Side-chain swaps in a minibinder against a Sphingomonadaceae DUF1801 domain-containing protein

The surface that the binder covers on its target, a DUF1801 domain-containing protein from Sphingomonadaceae, spans strands, loops and helices. It combines a patch of aromatic and methionine side chains with polar and positively charged ones. All structures and binding outcomes here are computed predictions, and none is an experimental measurement.

Target sequence: MQTAGDRNAASVEAYIDSIDEKRRDEFRAAFDSLSAQVPDGYDLNMTWGFPTFEVPMDVSGPTYNKKPLMFAALAAQKNHLGLYVMCAYMSEDRMARLEQAWKAHGSKLDRGKACIRFKSNDEVPWDAVGREIDLTPAEFADAATKARDEAIGKGKRA

Starting binder, 64 residues: GDEELAAIINRRAPELPPDVKRYLIRVYRQDIIEAVEQGSTDEEMEVLLLYGASSAPEEEVAKQ

Predicted starting complex, target first:
């Protein structure tokens, strides 16, 4: 059962080294694939307890909880790898396109609300992920603000 | 209802201030419900709640 990465790891490499040997190569392949798709300008840190591409604070401005805004992340969870792509979380159109891309790739999209789950790197059409996350830090920060403001408006009417 | 949502938030993000927790219930109610229905793990729920809290505008939290 000890397949989850160490959320207290001090660096991305320490996190990867903490992953159970059977899953480590698969995680590294997925992380390399995600890294290749993430646009320039994001910071890579362990702020959320797993490798996270974050918006620099000088782009987004300060956040309420002092954590940089998450753009994309990869976690080794107990029973799966977890891909967090916040562009898709905030956009049902992007998520729908990803679902179609999974189908075209021969896979079934396994998602929670903010997470895409997979066990093998081969399940993921990384080029399609790249197309959906092709936003600069400034573009993503603007999109996140608009999505948040829309959610605030809907909550007031609820 | 709101009591169930409050219990989820208190369990997964206990250190959030009460006004931020009320903000999350008001603004992200449906997202939290969907996350539960979709079988979200504890880690996935924590990420969702803390992401919502991190993006929270101070003025909206203060309105609570």
């Amino acid at each position: 059962m000890q397949t989850a990465g160490d959320r207290n790891a001090a660096s991305v490499e320490a996190y990867i080294d903490s992953i159970d040997e059977k899953r480590r190569d698969e995680f590294r392949a997925a992380f390399d694939s995600l890294s290749a798709q993430v646009p320039d300008g994001y910071d890579l840190n362990m702020t959320w307890g797993f490798p996270t591409f974050e918006v620099p604070m000088d782009v987004s401005g300060p956040t309420y909880n002092k954590k940089p805004l998450m753009f994309a992340a990869l976690a080794a969870q107990k029973n799966h790898l977890g891909l967090y792509v916040m562009c898709a979380y905030m956009s049902e159109d992007r998520m729908a396109r990803l679902e179609q891309a999974w189908k075209a790739h021969g896979s079934k999209l396994d998602r929670g609300k903010a997470c895409i789950r997979f066990k093998s790197n081969d399940e993921v059409p990384w080029d399609a992920v790249g197309r959906e996350i092709d936003l600069t830090p400034a573009e993503f920060a603007d999109a996140a603000t608009k999505a948040r403001d829309e959610a605030i408006g809907k909550g007031k009417r609820a | 209802g709101d009591e169930e949502l409050a219990a989820i938030i208190n369990r997964r993000a206990p250190e959030l201030p009460p006004d931020v927790k009320r903000y999350l219930i008001r603004v992200y109610r449906q997202d939290i419900i969907e996350a539960v229905e979709q079988g979200s793990t504890d880690e996935e729920m924590e990420v969702l709640l803390l992401y919502g809290a991190s993006s929270a505008p101070e003025e909206e939290v203060a309105k609570q």

The binder engages mainly through its second and third helices. Its Val47, Leu48, Leu50 and Tyr51 meet the hydrophobic patch, while its acidic residues pair with target Arg7, Lys113, Arg117 and Lys156. Each trial modifies the parent, the best design so far, and is compared with it.

Trial 1. Basically, swapping glutamate 44 to isoleucine and proline 57 to glutamate pushes predicted binding sharply downward. In the parent, Glu44 of the third helix hydrogen-bonds to target His80, rests against Cys115 and forms a salt bridge with Arg117, while the binder's loop residue Pro57 meets target Arg148 and Ile152. The variant cannot be placed reliably, and this trial does not separate the two swaps.

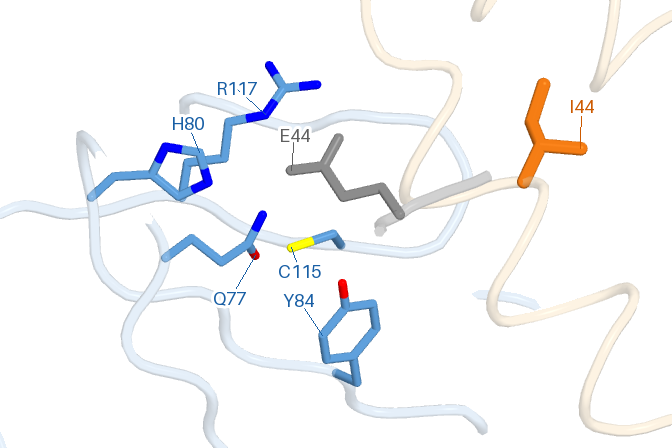
Glutamate 44 (gray) to isoleucine (orange), overlaid on the parent's pose, with target His80, Cys115 and Arg117 in blue. These views use one predicted model apiece and draw its polar contacts as dashes; the text follows the consensus of the predictions, so the two can differ.

Trial 2. The bottom line on alanine 35 to leucine with glutamine 38 to glutamate, both in the second helix, is essentially unaffected predicted binding. Leu35 makes fuller contact with target Lys113, and Glu38 keeps its contacts with target Gly112 and Lys113 but loses a backbone hydrogen bond to Arg117. Polar links to target Arg7 and His80 also lapse, perhaps offsetting the added packing. The parent stays.

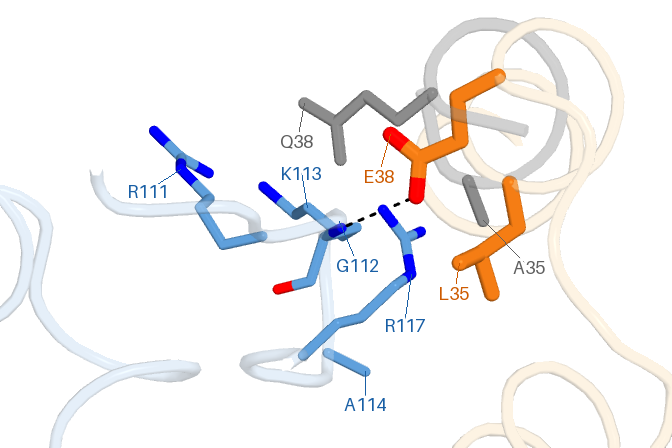
Glutamine 38 to glutamate and alanine 35 to leucine, with target Gly112, Lys113 and Arg117.

Trial 3. The modelled interaction of the glutamate 44 to phenylalanine variant loses much of the parent's strength. Again no dependable bound arrangement emerges, this time from one swap. A bulky nonpolar ring can neither hydrogen-bond like glutamate to target His80 nor balance the charge of Arg117, which probably explains the loss.

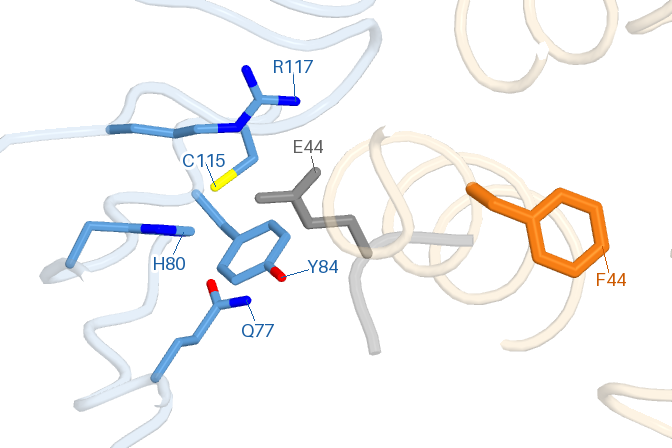
Glutamate 44 to phenylalanine, overlaid on the parent's pose, with target His80 and Arg117.

Trial 4. There is reason to expect that proline 14 to glycine with valine 47 to alanine makes binding weaker. Binder position 14, in a loop, has no lasting target contact either way. Val47 touches target Phe50, Met70 and Tyr84, whereas alanine reaches only Tyr84. Poorer hydrophobic filling is a likely cause, although glycine may also loosen the loop.

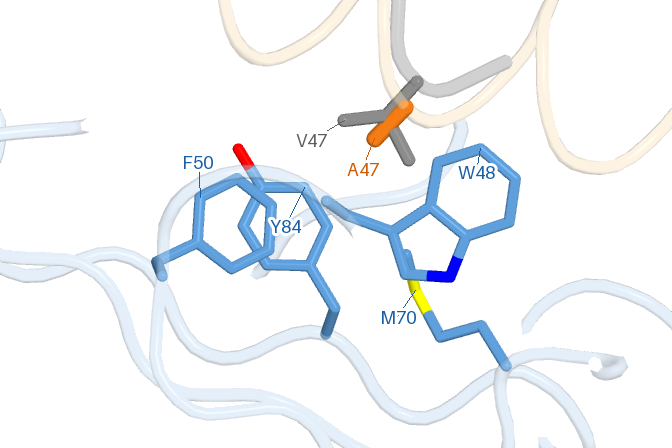
Valine 47 to alanine, with target Phe50, Met70 and Tyr84.

Trial 5. Under valine 20 to tryptophan and serine 55 to glutamate, predicted affinity hardly moves. Trp20 leans on target Tyr64 as valine does. Glu55 keeps the backbone hydrogen bond to target Arg148 and adds packing there, but forms no salt bridge. Neither swap is kept.

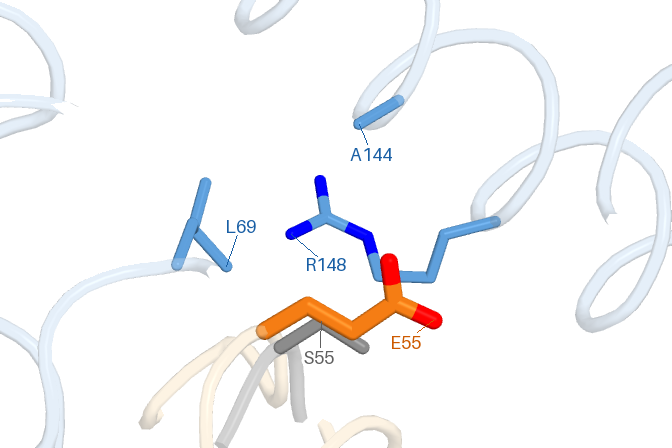
Serine 55 to glutamate, with target Leu69, Ala144 and Arg148.

Trial 6. Swapping tyrosine 51 to asparagine pushes computed binding downward. The parent's ring sits against target Trp48, Met86 and Tyr89, while asparagine only grazes Trp48, Met70 and Met86. Some polar contacts rearrange elsewhere, but the simplest reading is that a short amide suits this greasy patch poorly.

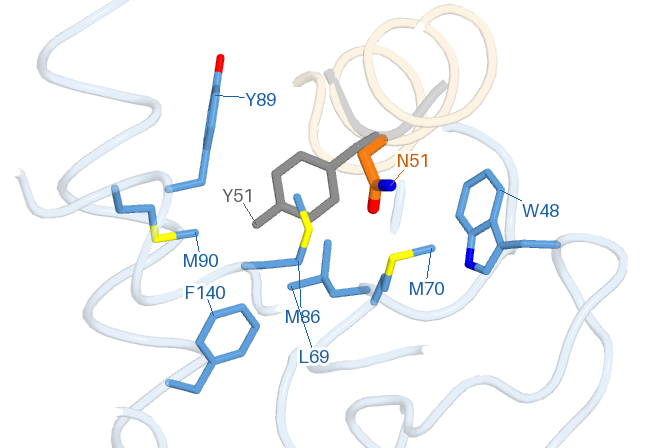
Tyrosine 51 to asparagine, with target Trp48, Met86 and Tyr89.

Trial 7. For tyrosine 51 to phenylalanine with serine 55 to arginine, the bottom line is improved predicted binding. Phe51 leaves target Trp48, keeps Met86 and Tyr89, and adds Leu69, Met70, Met90 and Phe140, suggesting that the ring settles deeper without its hydroxyl. Arg55 retains the backbone hydrogen bond and lies along target Leu69, Ala144 and Arg148. Binder Tyr28 also gains contact with target Ala151. Either swap could supply the benefit, and both pass into the new parent.

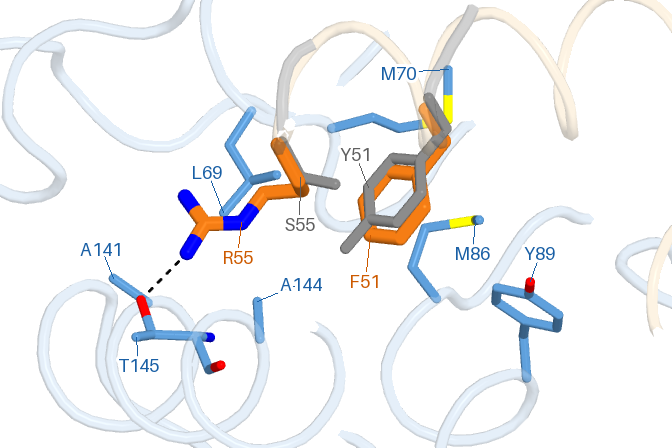
Tyrosine 51 to phenylalanine and serine 55 to arginine, with target Leu69, Met70, Met86, Tyr89 and Ala144.

Trial 8. With glutamate 46 to aspartate and proline 57 to tryptophan, the modelled interaction loses strength against the parent. Asp46 preserves the third helix's salt bridge to target Arg7, but Trp57 abandons target Arg148 and Ile152 for Pro62 and Thr63. That relocation makes the tryptophan the likelier cause.

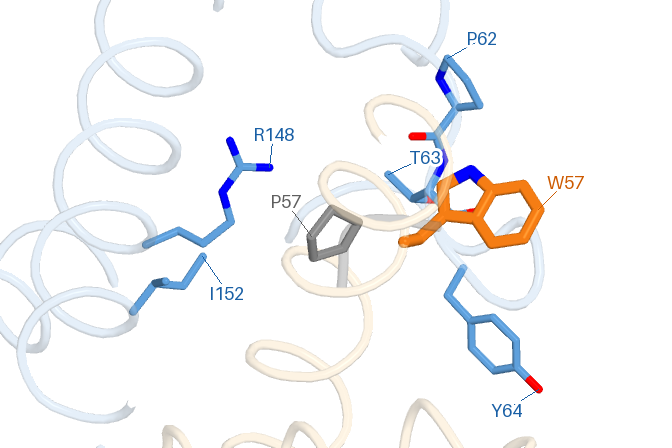
Proline 57 to tryptophan, with target Pro62, Thr63, Arg148 and Ile152.

Trial 9. Tyrosine 28 to alanine with aspartate 31 to glycine is expected to make binding far weaker. In the parent, Tyr28 touches target Ala151, and Asp31 hydrogen-bonds to target Tyr89 and pairs with Lys113. The variant finds no well-defined placement. Both side chains are stripped back and glycine may destabilize the second helix, so several causes are plausible.

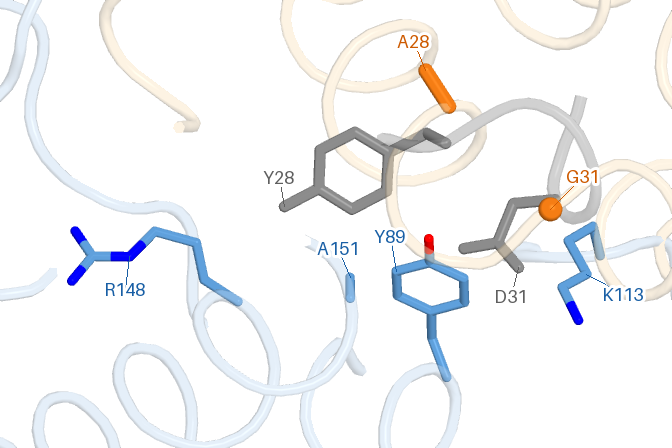
Aspartate 31 to glycine and tyrosine 28 to alanine, overlaid on the parent's pose, with target Tyr89, Lys113 and Ala151.

Trial 10. Under glutamate 43 to serine and glutamate 46 to arginine, computed affinity stays about level. Ser43 keeps a hydrogen bond to target Gln77 but gives up the glutamate's packing. Both salt bridges to target Arg7 vanish, and binder Arg46 brings a like charge near it. Those bridges apparently contribute little, perhaps because water competes for them. The parent is retained.

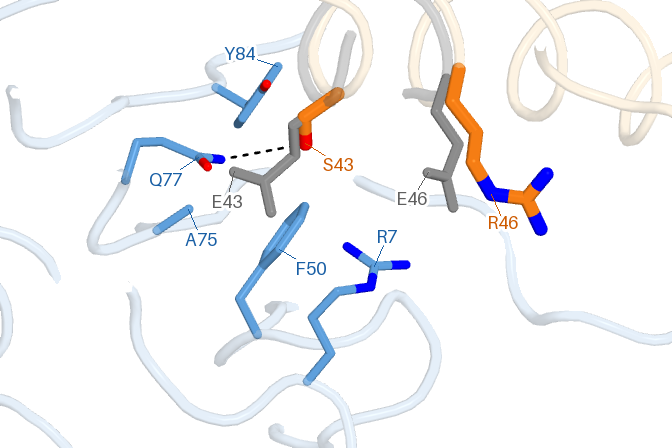
Glutamate 43 to serine and glutamate 46 to arginine, with target Arg7, Phe50 and Gln77.

Trial 11. Basically, glycine 52 to isoleucine pushes predicted binding upward. Glycine makes no consistent contact, whereas isoleucine rests on target Tyr89, and binder Leu48 newly reaches target Ala114. Added hydrophobic burial, and possibly a steadier third helix, seem to outweigh a few contacts lost elsewhere. This variant becomes the parent.

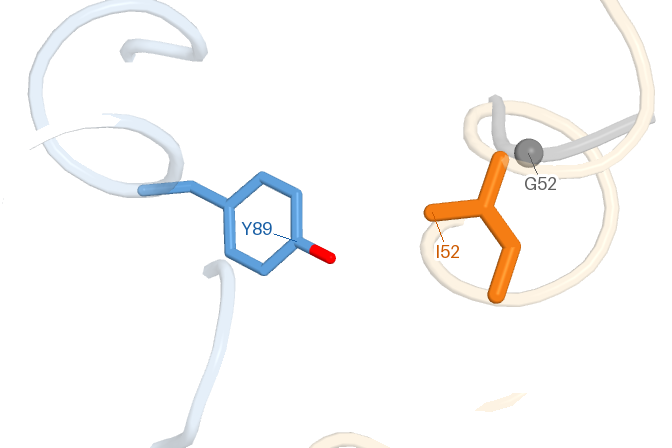
Glycine 52 to isoleucine, with target Tyr89.

Trial 12. The net prediction for valine 20 to alanine with glutamine 38 to serine is improved binding. Ala20 still meets target Tyr64. Ser38 keeps its contacts with target Gly112 and Arg117 but loses the hydrogen bond to the Lys113 backbone. Binder Glu44 and Val61 gain packing against target Gln77 and Tyr64, respectively, while other packing disappears. The contacts do not clearly explain the gain. Both swaps are carried forward.

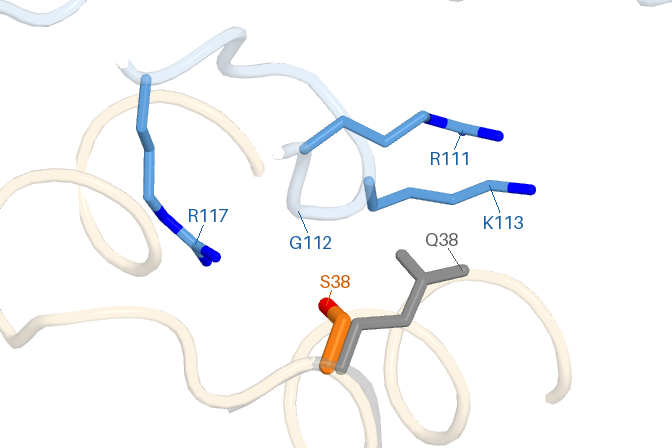
Glutamine 38 to serine, with target Gly112, Lys113 and Arg117.

Trial 13. The variant carrying glutamate 46 to tyrosine and glutamate 60 to isoleucine loses predicted strength against the parent. Tyr46 trades the bridge to target Arg7 for contact with Met1. In the fourth helix, Ile60 forfeits a salt bridge to target Lys156 and only brushes Ile152. Binder Ser54 also loses its backbone hydrogen bond to target Tyr64. Since the Arg7 bridge appears dispensable in trial 10, position 60 is suspect, though the tyrosine may contribute.

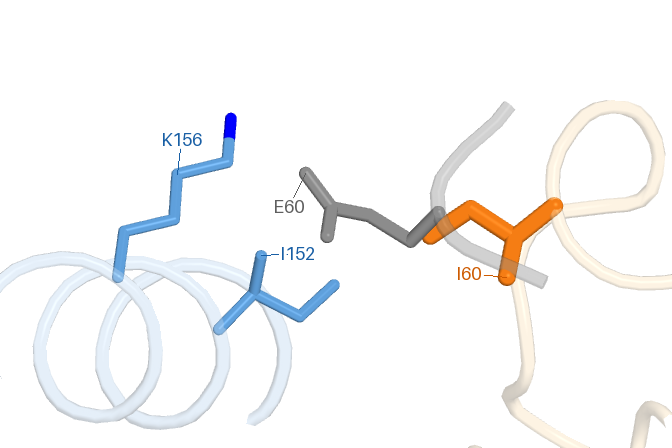
Glutamate 60 to isoleucine, with target Ile152 and Lys156.

Trial 14. There is reason to expect that glutamate 46 to asparagine with proline 57 to phenylalanine makes binding much weaker. Asn46 scarcely reaches target Arg7, and Phe57 holds target Arg148 but loses Ile152. Binder Ser38 and Glu44 also lose hydrogen bonds to target Arg117 and Gln77, respectively. Proline's rigidity may help seat the binder, although no trial replaces it alone.

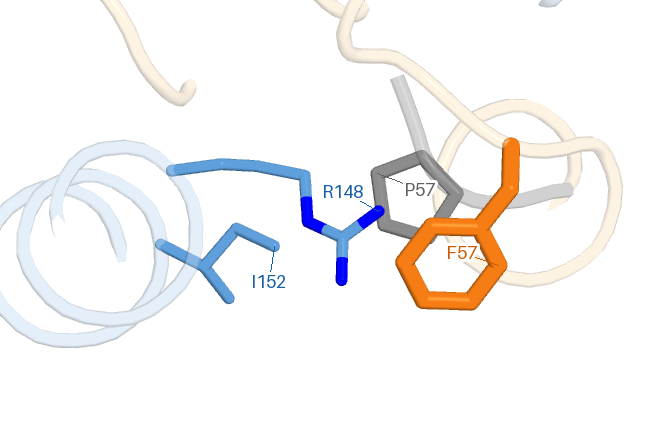
Proline 57 to phenylalanine, with target Arg148 and Ile152.

Trial 15. Under alanine 35 to leucine and serine 40 to alanine, modelled affinity moves downward. Leu35, like alanine, only skims target Lys113, and binder loop position 40 loses faint contacts with target Gly112 and Lys113. Nearby, binder Ser38 releases target Gly112 and Arg117. Leu35 is tolerated in the setting of trial 2, so the Ser40 hydroxyl may help shape this turn.

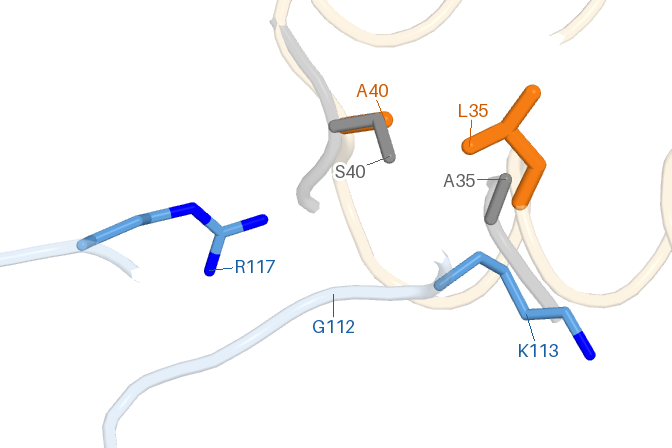
Serine 40 to alanine and alanine 35 to leucine, with target Gly112, Lys113 and Arg117.

Trial 16. Swapping glutamate 44 to serine and leucine 50 to valine pushes predicted binding steeply downward. Ser44 retains contact with target Tyr84 but loses Gln77, His80, Cys115 and Arg117. Val50 keeps target Trp48 and adds Thr63 and Asn65. In light of trial 3, the missing carboxylate is the probable cause: serine is polar, but short and uncharged.

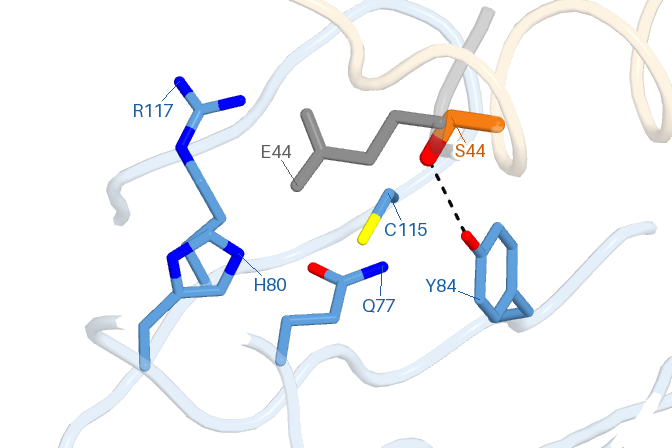
Glutamate 44 to serine, with target Gln77, His80, Tyr84 and Arg117.

The best design overall comes from trial 12 and carries Ala20, Ser38, Phe51, Ile52 and Arg55. It is predicted to bind far better than the starting design, through a confidently modelled interface.

Final sequence: GDEELAAIINRRAPELPPDAKRYLIRVYRQDIIEAVESGSTDEEMEVLLLFIASRAPEEEVAKQ

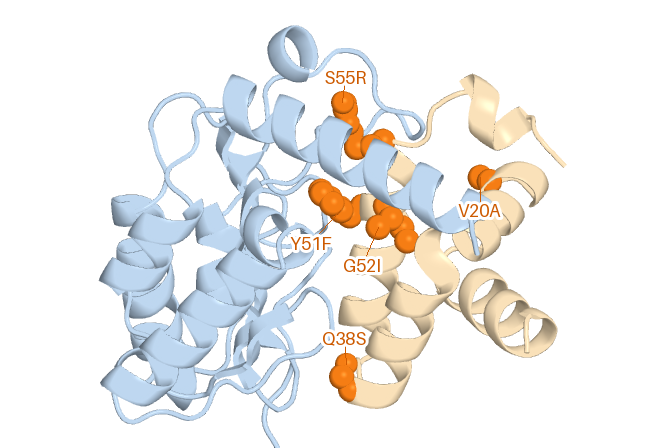
The final complex, with the target pale blue, the binder pale orange and side chains that differ from the start as orange spheres.

Against this target, the predictions favor a well-filled hydrophobic face on the binder's third helix: valine over alanine at 47, an aromatic ring at 51, and isoleucine at 52 against target Tyr89. Phe51 with Arg55, and Ala20 with Ser38, are supported only as pairs. Beside that face, they favor glutamate at binder position 44, long enough and suitably charged to engage target Gln77, His80 and Arg117. Every variant replacing it fares far worse.

Less directly, paired swaps argue for keeping binder Tyr28 and Asp31, the loop residues Ser40 and Pro57, and Glu60 opposite target Lys156, whereas salt bridges to target Arg7 appear optional. The predictions disfavor nonpolar or short side chains at binder position 44, shrinking the residues on the hydrophobic patch, and bulky aromatics in place of Pro57.